Interviewer: The target is a VRR-NUC domain-containing protein from Selenomonadaceae, with this sequence: MTDILEKEIEKKLKARLEKSGCLVLKFVSPGNAGVPDRLIITPSGRMCFVELKRPGGKLRPLQKLWRGKLRRYQVEYFKVENEIEIEKVLEWTKKEGDAK

The starting nanobody, numbered sequentially along its chain, is: QVQLVESGGGLVQAGGSLRLSCAASGYTRRIQIMGWFRQAPGKEREGVAAMLIPLGITLYADSVKGRFTISRDKGKNTVYLQMDSLKPEDTATYYCAAGGGSEGLESYLQWGQGTQVTVSS

Predicted structure:
């Protein structure tokens, strides 16, 4: 029941990312609690994880720990709870300046 | 360019096991992810298992968790997919993929040619 808004956000994020040519993958990582459940891979091979939340949702402590760990290994992380964060992910997927 | 060579597919009875291999060669220095995808006829390609190479983190689709194990041969860019307790629903063409940037370059996911896995009931 409480998942309805999260599913709507997921659907929109997936549709827009796939339209941009990205892979949107859903995985679990046994033994690694708090790893985000979406992996995004751009056409250029860059990757980020996305943690989906309903509006107002908060990261749990293990999710925050994984955010820091992934970022240290140059794997970007987004918490997505609304369209503003969807736009941030899309902007991130379009950056080519990293080729330098 | 990265070249990916898959092996290990075949025909197996339900409940059986197969081990797929994927060896990466060429410009492999900066591979960040390697993994397995599958596609059955008329369906979208879906992720099965992957490994984030620097971190060693393994990732699985829910449908294969506990039955499939991804692993890596250290010192080589070779990943394996051990598939146990196979079901007819696992029947698909399995593709290896590798991604991640080369130094200062565009780097798309590279795909293998695919290997058929058929699970008979």
């Amino acid at each position: 029941m409480t998942d309805i808004l999260e599913k709507e956000i997921e659907k929109k994020l997936k549709a827009r990312l796939e339209k941009s040519g990205c892979l949107v993958l859903k995985f679990v990582s046994p033994g690694n609690a708090g790893v985000p459940d979406r992996l995004i891979i751009t056409p250029s091979g860059r990757m980020c994880f996305v943690e989906l939340k309903r509006p107002g949702g908060k990261l749990r402590p293990l999710q925050k720990l994984w955010r820091g760990k992934l970022r240290r290994y140059q794997v970007e992380y987004f918490k997505v709870e609304n369209e503003i964060e969807i736009e941030k992910v899309l902007e991130w997927t379009k950056k080519e300046g990293d080729a330098k | 360019q990265v070249q990916l060579v898959e092996s290990g597919g075949g025909l197996v009875q339900a409940g059986g096991s197969l081990r797929l291999s994927c060896a990466a060669s060429g410009y492999t220095r900066r591979i960040q992810i390697m993994g397995w995808f599958r596609q059955a006829p008329g369906k979208e390609r879906e992720g099965v298992a992957a490994m984030l190479i620097p971190l060693g983190i393994t990732l699985y689709a829910d449908s294969v968790k506990g039955r499939f194990t991804i692993s890596r041969d250290k010192g080589k860019n070779t990943v394996y997919l051990q598939m146990d307790s196979l079901k007819p629903e696992d029947t698909a063409t399995y593709y290896c993929a590798a991604g991640g940037g080369s130094e200062g370059l565009e780097s798309y996911l590279q795909w293998g040619q695919g290997t058929q896995v058929t699970v008979s009931s």

Designer: All structures and binding effects here come from computational prediction, not from laboratory measurement.

Interviewer: The first candidate puts phenylalanine in place of the binder's Ile33 in CDR1, and asparagine in place of Ser107 in CDR3. What do the old residues touch?

Designer: Ile33 rests on the target's Met47, and Ser107 grazes its Gly45. The candidate scores above the starting design and becomes the incumbent. Both new residues contact Met47, and Phe33 also reaches Leu39. The ring may cover these hydrophobic strand residues more fully, though neither edit is tested alone.

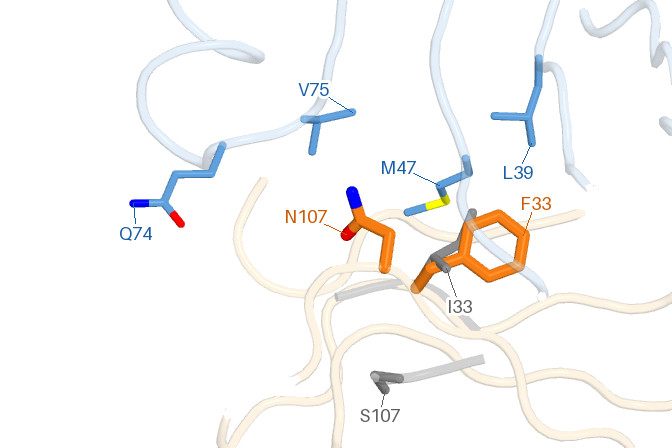
Phe33 and Asn107 near target Leu39 and Met47, with old side chains gray, new ones orange and target residues blue. Here and below, any dashes link polar atoms that lie close in one sampled model; the text counts only contacts that most of the models share.

Interviewer: What about arginine in place of Gln32 and glutamine in place of Tyr108?

Designer: Gln32 lightly touches the target's Tyr73 and Val75, and Tyr108 its Ser44 and Gly45. The pair is predicted to improve binding greatly and is carried forward. The new side chains make only light contacts too, but the binder's Gly101 and Ser102 gain backbone hydrogen bonds to target Met47, Arg46 and Gln74. A better-seated CDR3 probably explains the gain.

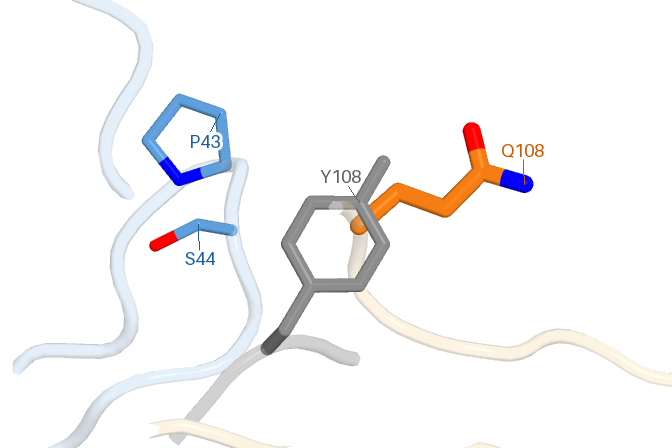
Glutamine in place of Tyr108, beside target Pro43 and Ser44.

Interviewer: And glutamine in place of Tyr27, with lysine in place of Leu52 in CDR2?

Designer: Tyr27 has no lasting contact, while Leu52 lies against the target's Met47 and Phe49. This candidate is expected to be a far weaker binder, so the incumbent stays. No reliable binding pose emerges. The likelier culprit is lysine, whose charge would be costly to bury among hydrophobic residues.

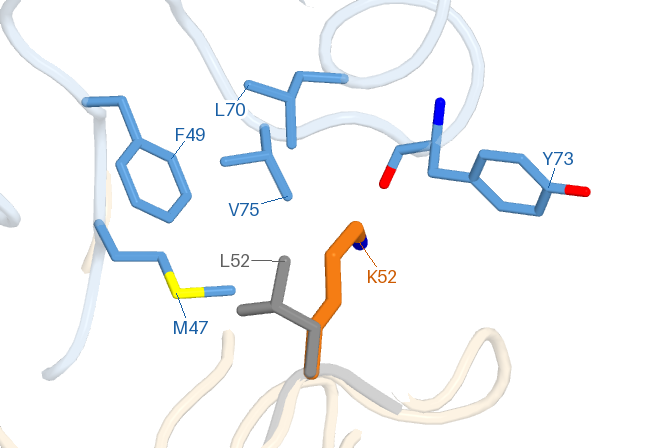
Lysine in place of Leu52, overlaid on the earlier pose near target Met47 and Phe49.

Interviewer: Suppose CDR3 takes threonine in place of Glu106 and leucine in place of Gln108.

Designer: Glu106 skims the target's Ser44, and Gln108 skims Pro43, Ser44 and Gly45. The result scores below the incumbent and is dropped. The same light contacts remain, so they don't explain the decline.

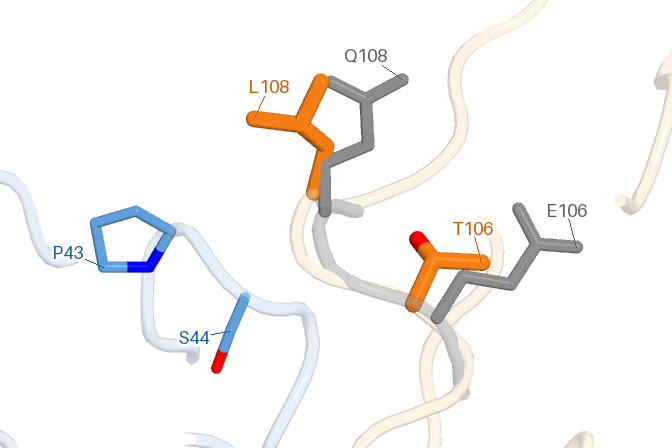
Thr106 and Leu108 with target Pro43 and Ser44.

Interviewer: In CDR2, what happens with glutamate in place of Ile57 and arginine in place of Leu59?

Designer: Ile57 sits against the target's Trp66, and Leu59 against its Phe27 and Phe49. These edits are predicted to impair binding severely and are not kept. The binder has no dependable pose, plausibly because charged groups replace two greasy side chains that cover aromatic rings.

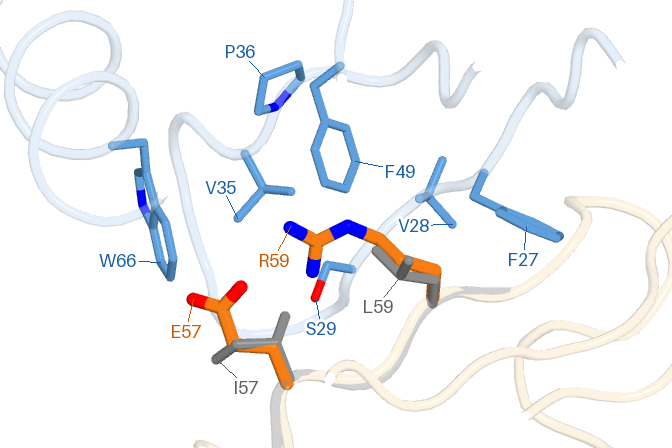
Glu57 and Arg59 overlaid on the earlier pose, near target Phe27, Phe49 and Trp66.

Interviewer: How about phenylalanine in place of Tyr27 and glutamine in place of Leu59?

Designer: The binder's Tyr27 makes no stable contact, whereas Leu59 covers those two target phenylalanines. The candidate scores far below the incumbent and is discarded. Again the pose is uncertain. Since the edit at 27 merely removes a hydroxyl, I suspect position 59 needs a hydrophobic residue, with even a neutral amide too polar.

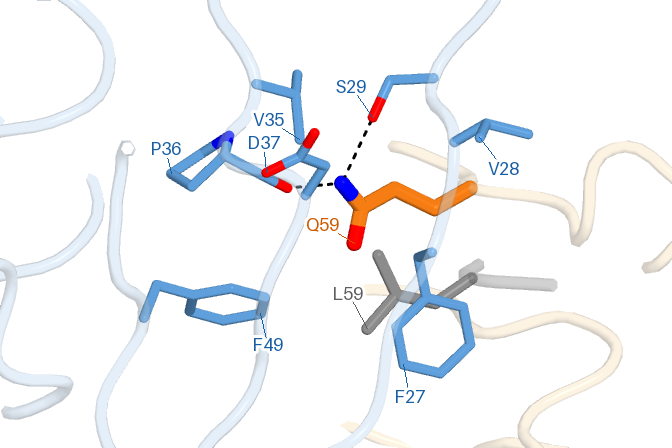
Glutamine in place of Leu59, near target Phe27 and Phe49.

Interviewer: Take serine in place of Arg30 and glycine in place of Glu106.

Designer: Arg30, in CDR1, leans on the target's terminal Lys100, and Glu106 brushes its Ser44. Predicted binding is about the same, and the incumbent stands. Ser30 loses the contact, while Gly106 still brushes Ser44. Neither original side chain seems to contribute much.

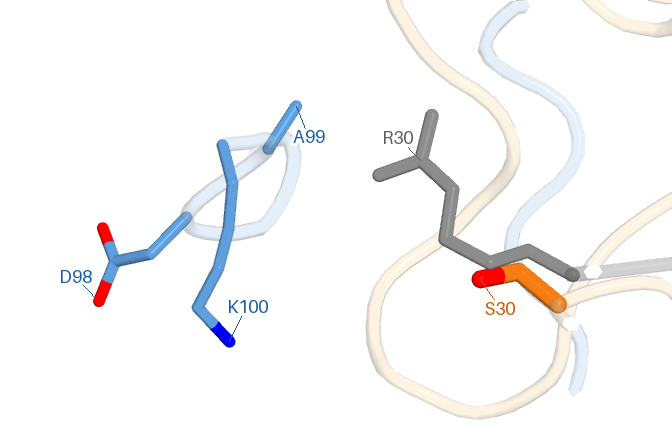
Serine in place of Arg30, near target Asp98, Ala99 and Lys100.

Interviewer: What does arginine in place of Glu103 do by itself?

Designer: Glu103, in CDR3, also rests on the target's Lys100. The candidate scores level with the incumbent and is not adopted. Arg103 only grazes target Gln74. Tolerance of a charge reversal suggests that attraction to Lys100 matters little.

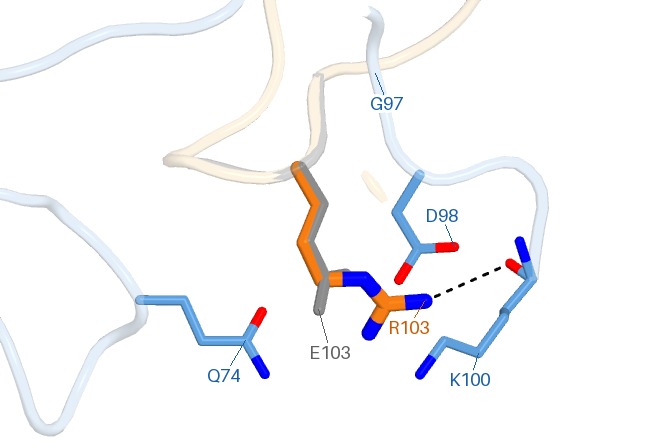
Arginine in place of Glu103, with target Gln74, Asp98 and Lys100.

Interviewer: And tyrosine in place of Leu109?

Designer: Leu109, in CDR3, nestles against the target's Ile41 and Gly45 and makes a backbone hydrogen bond with Pro43. A much weaker binder is expected, so leucine stays. Tyr109 lies on Ser44 and Gly45, losing both Ile41 and the hydrogen bond, and a new contact from binder Arg32 to target Val75 doesn't compensate. The ring is probably too bulky to fit where leucine does.

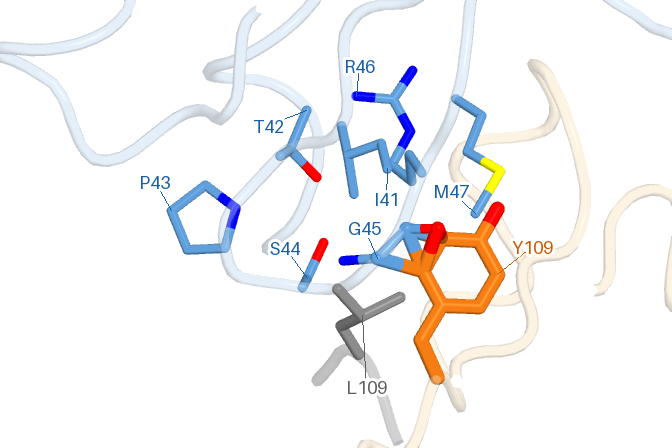
Tyrosine in place of Leu109, beside target Ile41, Pro43, Ser44 and Gly45.

Interviewer: What follows from proline in place of Glu103 and glutamine in place of Glu106?

Designer: These glutamates meet the target's Lys100 and, faintly, Ser44. Together the edits are predicted to impair binding sharply, and both are dropped. Neither new residue holds a contact, and binder Gly100 and Gly101 lose their backbone bonds to target Gly45 and Met47. Binder Ala50 also leaves target Phe27, and binder Glu44 nears the like-charged target Glu18. Other candidates replace each glutamate without harm, so proline may be distorting CDR3.

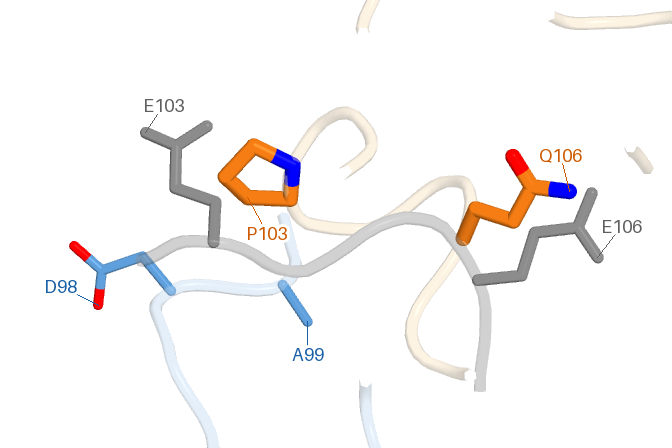
Pro103 and Gln106, with the old binder overlaid, and target Asp98 and Ala99.

Interviewer: Consider histidine in place of Tyr27 and methionine in place of Leu105.

Designer: Tyr27 has no regular partner, and Leu105 just reaches the target's Ser44. Binding is predicted to be essentially unchanged, leaving the incumbent in place. The new residues behave like the old, while binder Ser102 trades a hydrogen bond to target Glu76 for packing against Val75 and Glu76. This tolerance at 27 supports blaming positions 52 and 59 for the earlier losses.

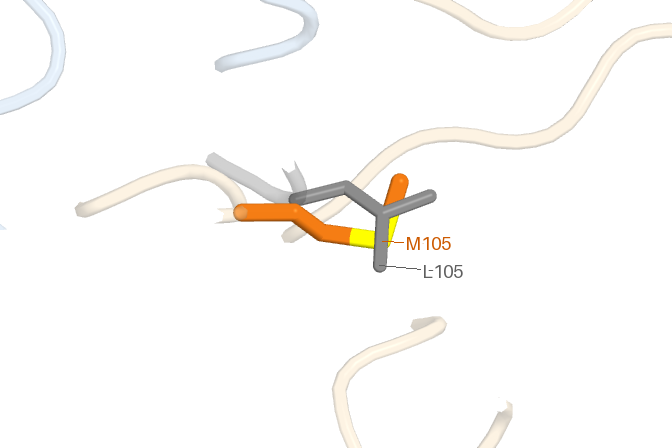
Methionine in place of Leu105, with no target residue close enough to draw.

Interviewer: How do leucine in place of Ile57 and glutamine in place of Gly101 fare?

Designer: Ile57 contacts the target's Trp66, and Gly101 pairs its backbone with Met47. This candidate is expected to be a stronger binder and becomes the incumbent. Leu57 keeps Trp66 and adds target Asn32 and Val35. Gln101 only brushes Gln74, and the bond to Met47 goes, as do binder Ser102's bonds to Arg46 and Gln74. Leucine's broader packing may outweigh those losses, but the edits aren't separated.

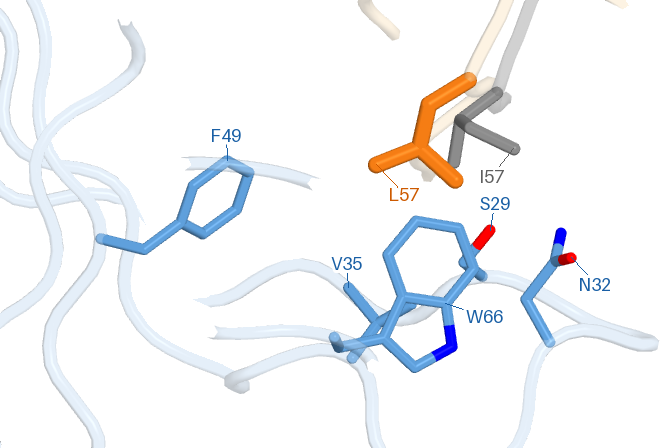
Leucine in place of Ile57, among target Asn32, Val35 and Trp66.

Interviewer: What about isoleucine in place of Leu52, alone?

Designer: Leu52 still sits on the target's Met47 and Phe49. The edit is predicted to improve binding and joins the incumbent. Ile52 keeps both contacts and adds Leu39, while binder Arg32 gains a hydrogen bond to the backbone of target Gln74. With size and hydrophobicity alike, the different branching probably fits this patch better.

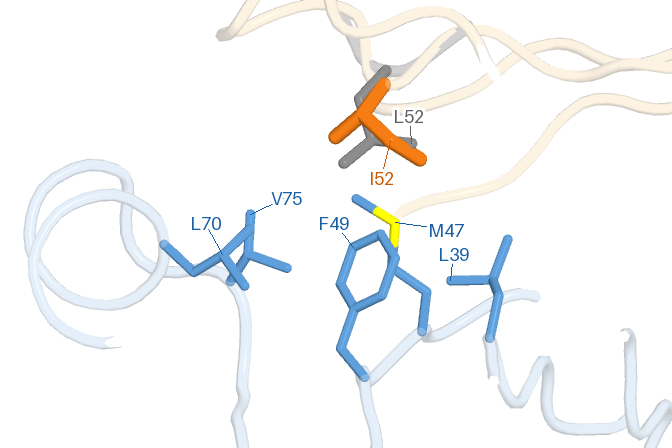
Isoleucine in place of Leu52, near target Leu39, Met47 and Phe49.

Interviewer: And serine in place of Asn107, with arginine in place of Gln108?

Designer: Asn107 now grazes the target's Ser44 and Gly97, and Gln108 the Pro43 to Gly45 turn. The candidate scores about even with the incumbent, which is retained. Ser107 hydrogen-bonds to Ser44's backbone, and Arg108 keeps the light contacts. A bond at this edge may gain little over bonding to water.

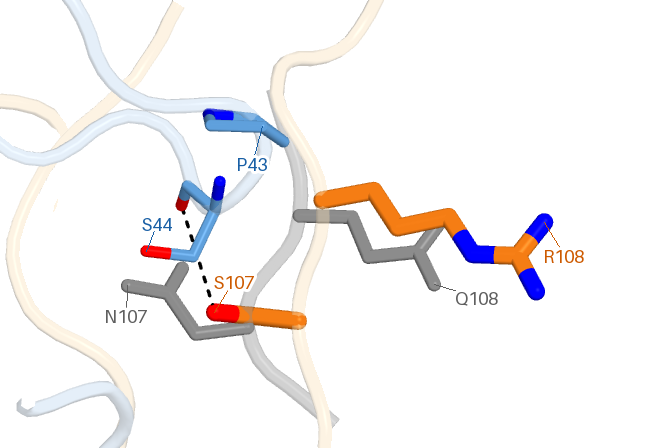
Ser107 and Arg108 beside target Pro43 and Ser44.

Interviewer: What comes of phenylalanine in place of Arg32 and valine in place of Ile52?

Designer: Arg32 hydrogen-bonds to the backbone of the target's Tyr73 and Gln74, and Ile52 spans Leu39, Met47 and Phe49. The pair scores far below the incumbent and is set aside. Phe32 lies against Tyr73 and Val75 but cannot make those bonds, and the smaller Val52 hardly reaches Phe49. Binder Gly100 and Leu109 lose their backbone bonds, and Phe37 leaves target Leu23. Either edit could be loosening the whole interface.

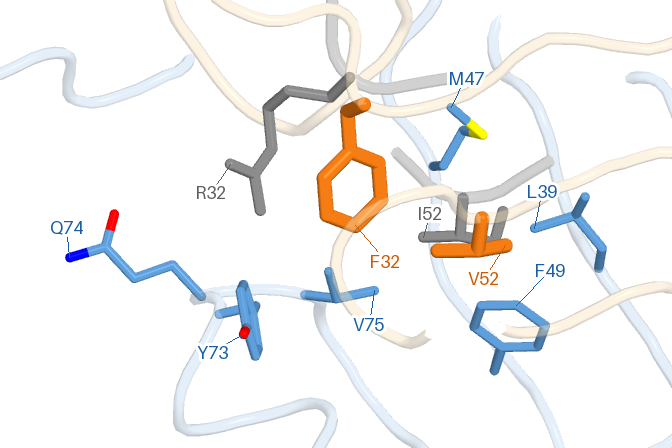
Phe32 and Val52 with target Met47, Phe49, Tyr73, Gln74 and Val75.

Interviewer: What about aspartate in place of both Leu55 and Gly100?

Designer: Leu55, in CDR2, lies along the target's helix at Lys69 and Tyr73, and Gly100, in CDR3, pairs its backbone with Gly45. The candidate is expected to be a much weaker binder and is dropped. Asp55 keeps only Tyr73, Asp100 loses the backbone bond, and Arg32 lets go of Gln74, although binder Phe33 gains target Leu39 and Gln101 bonds to Met47's backbone. Position 55 may need a nonpolar side chain, position 100 may lack room for one of any kind, or both.

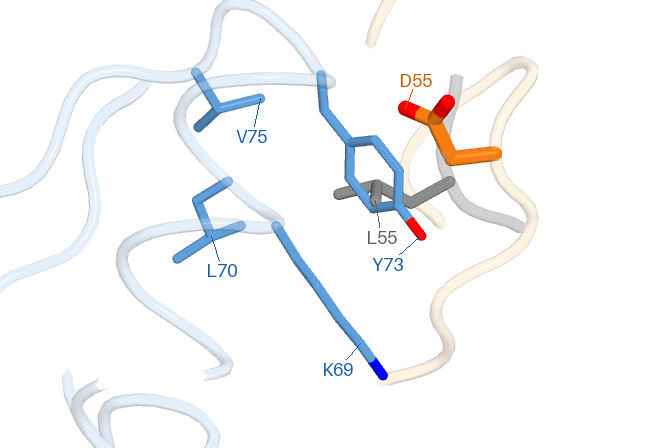
Aspartate in place of Leu55, near target Lys69 and Tyr73.

Interviewer: Which design is best overall?

Designer: The one carrying Arg32, Phe33, Ile52, Leu57, Gln101, Asn107 and Gln108. It scores far above the starting design, with a confidently predicted interface: QVQLVESGGGLVQAGGSLRLSCAASGYTRRIRFMGWFRQAPGKEREGVAAMIIPLGLTLYADSVKGRFTISRDKGKNTVYLQMDSLKPEDTATYYCAAGGQSEGLENQLQWGQGTQVTVSS

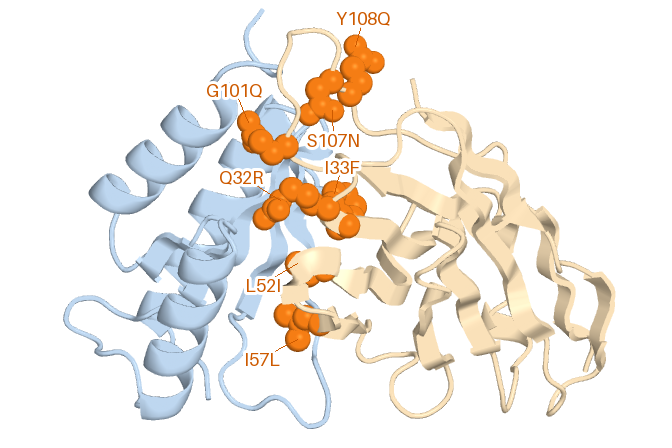
The final complex, target pale blue and binder pale orange, with side chains that differ from the start as orange spheres.

Interviewer: So what does this target want from a binder?

Designer: The predictions favor well-fitted hydrophobic side chains over its strands. Binder Phe33 and Ile52 together cover target Leu39, Ile41, Met47 and Phe49, Leu59 covers Phe27 and Phe49, and Leu109 meets Ile41. Leu55 and Leu57 extend that cover to the helix at Trp66, Lys69 and Tyr73, while framework Phe37 and Trp111 rest on target Leu23.

The favored polar contacts go to the target's backbone: from binder Arg32 to Tyr73 and Gln74, Thr58 to Ser29, Tyr60 to Val28, Gly100 to Gly45, and Leu109 to Pro43.

Binder positions 27, 30, 103 and 105 to 108 accept some substitutions. The clearest thing to avoid is tyrosine at 109. Paired edits also argue against charged or polar residues at 52, 55, 57 and 59, valine at 52, phenylalanine at 32, aspartate at 100 and proline at 103.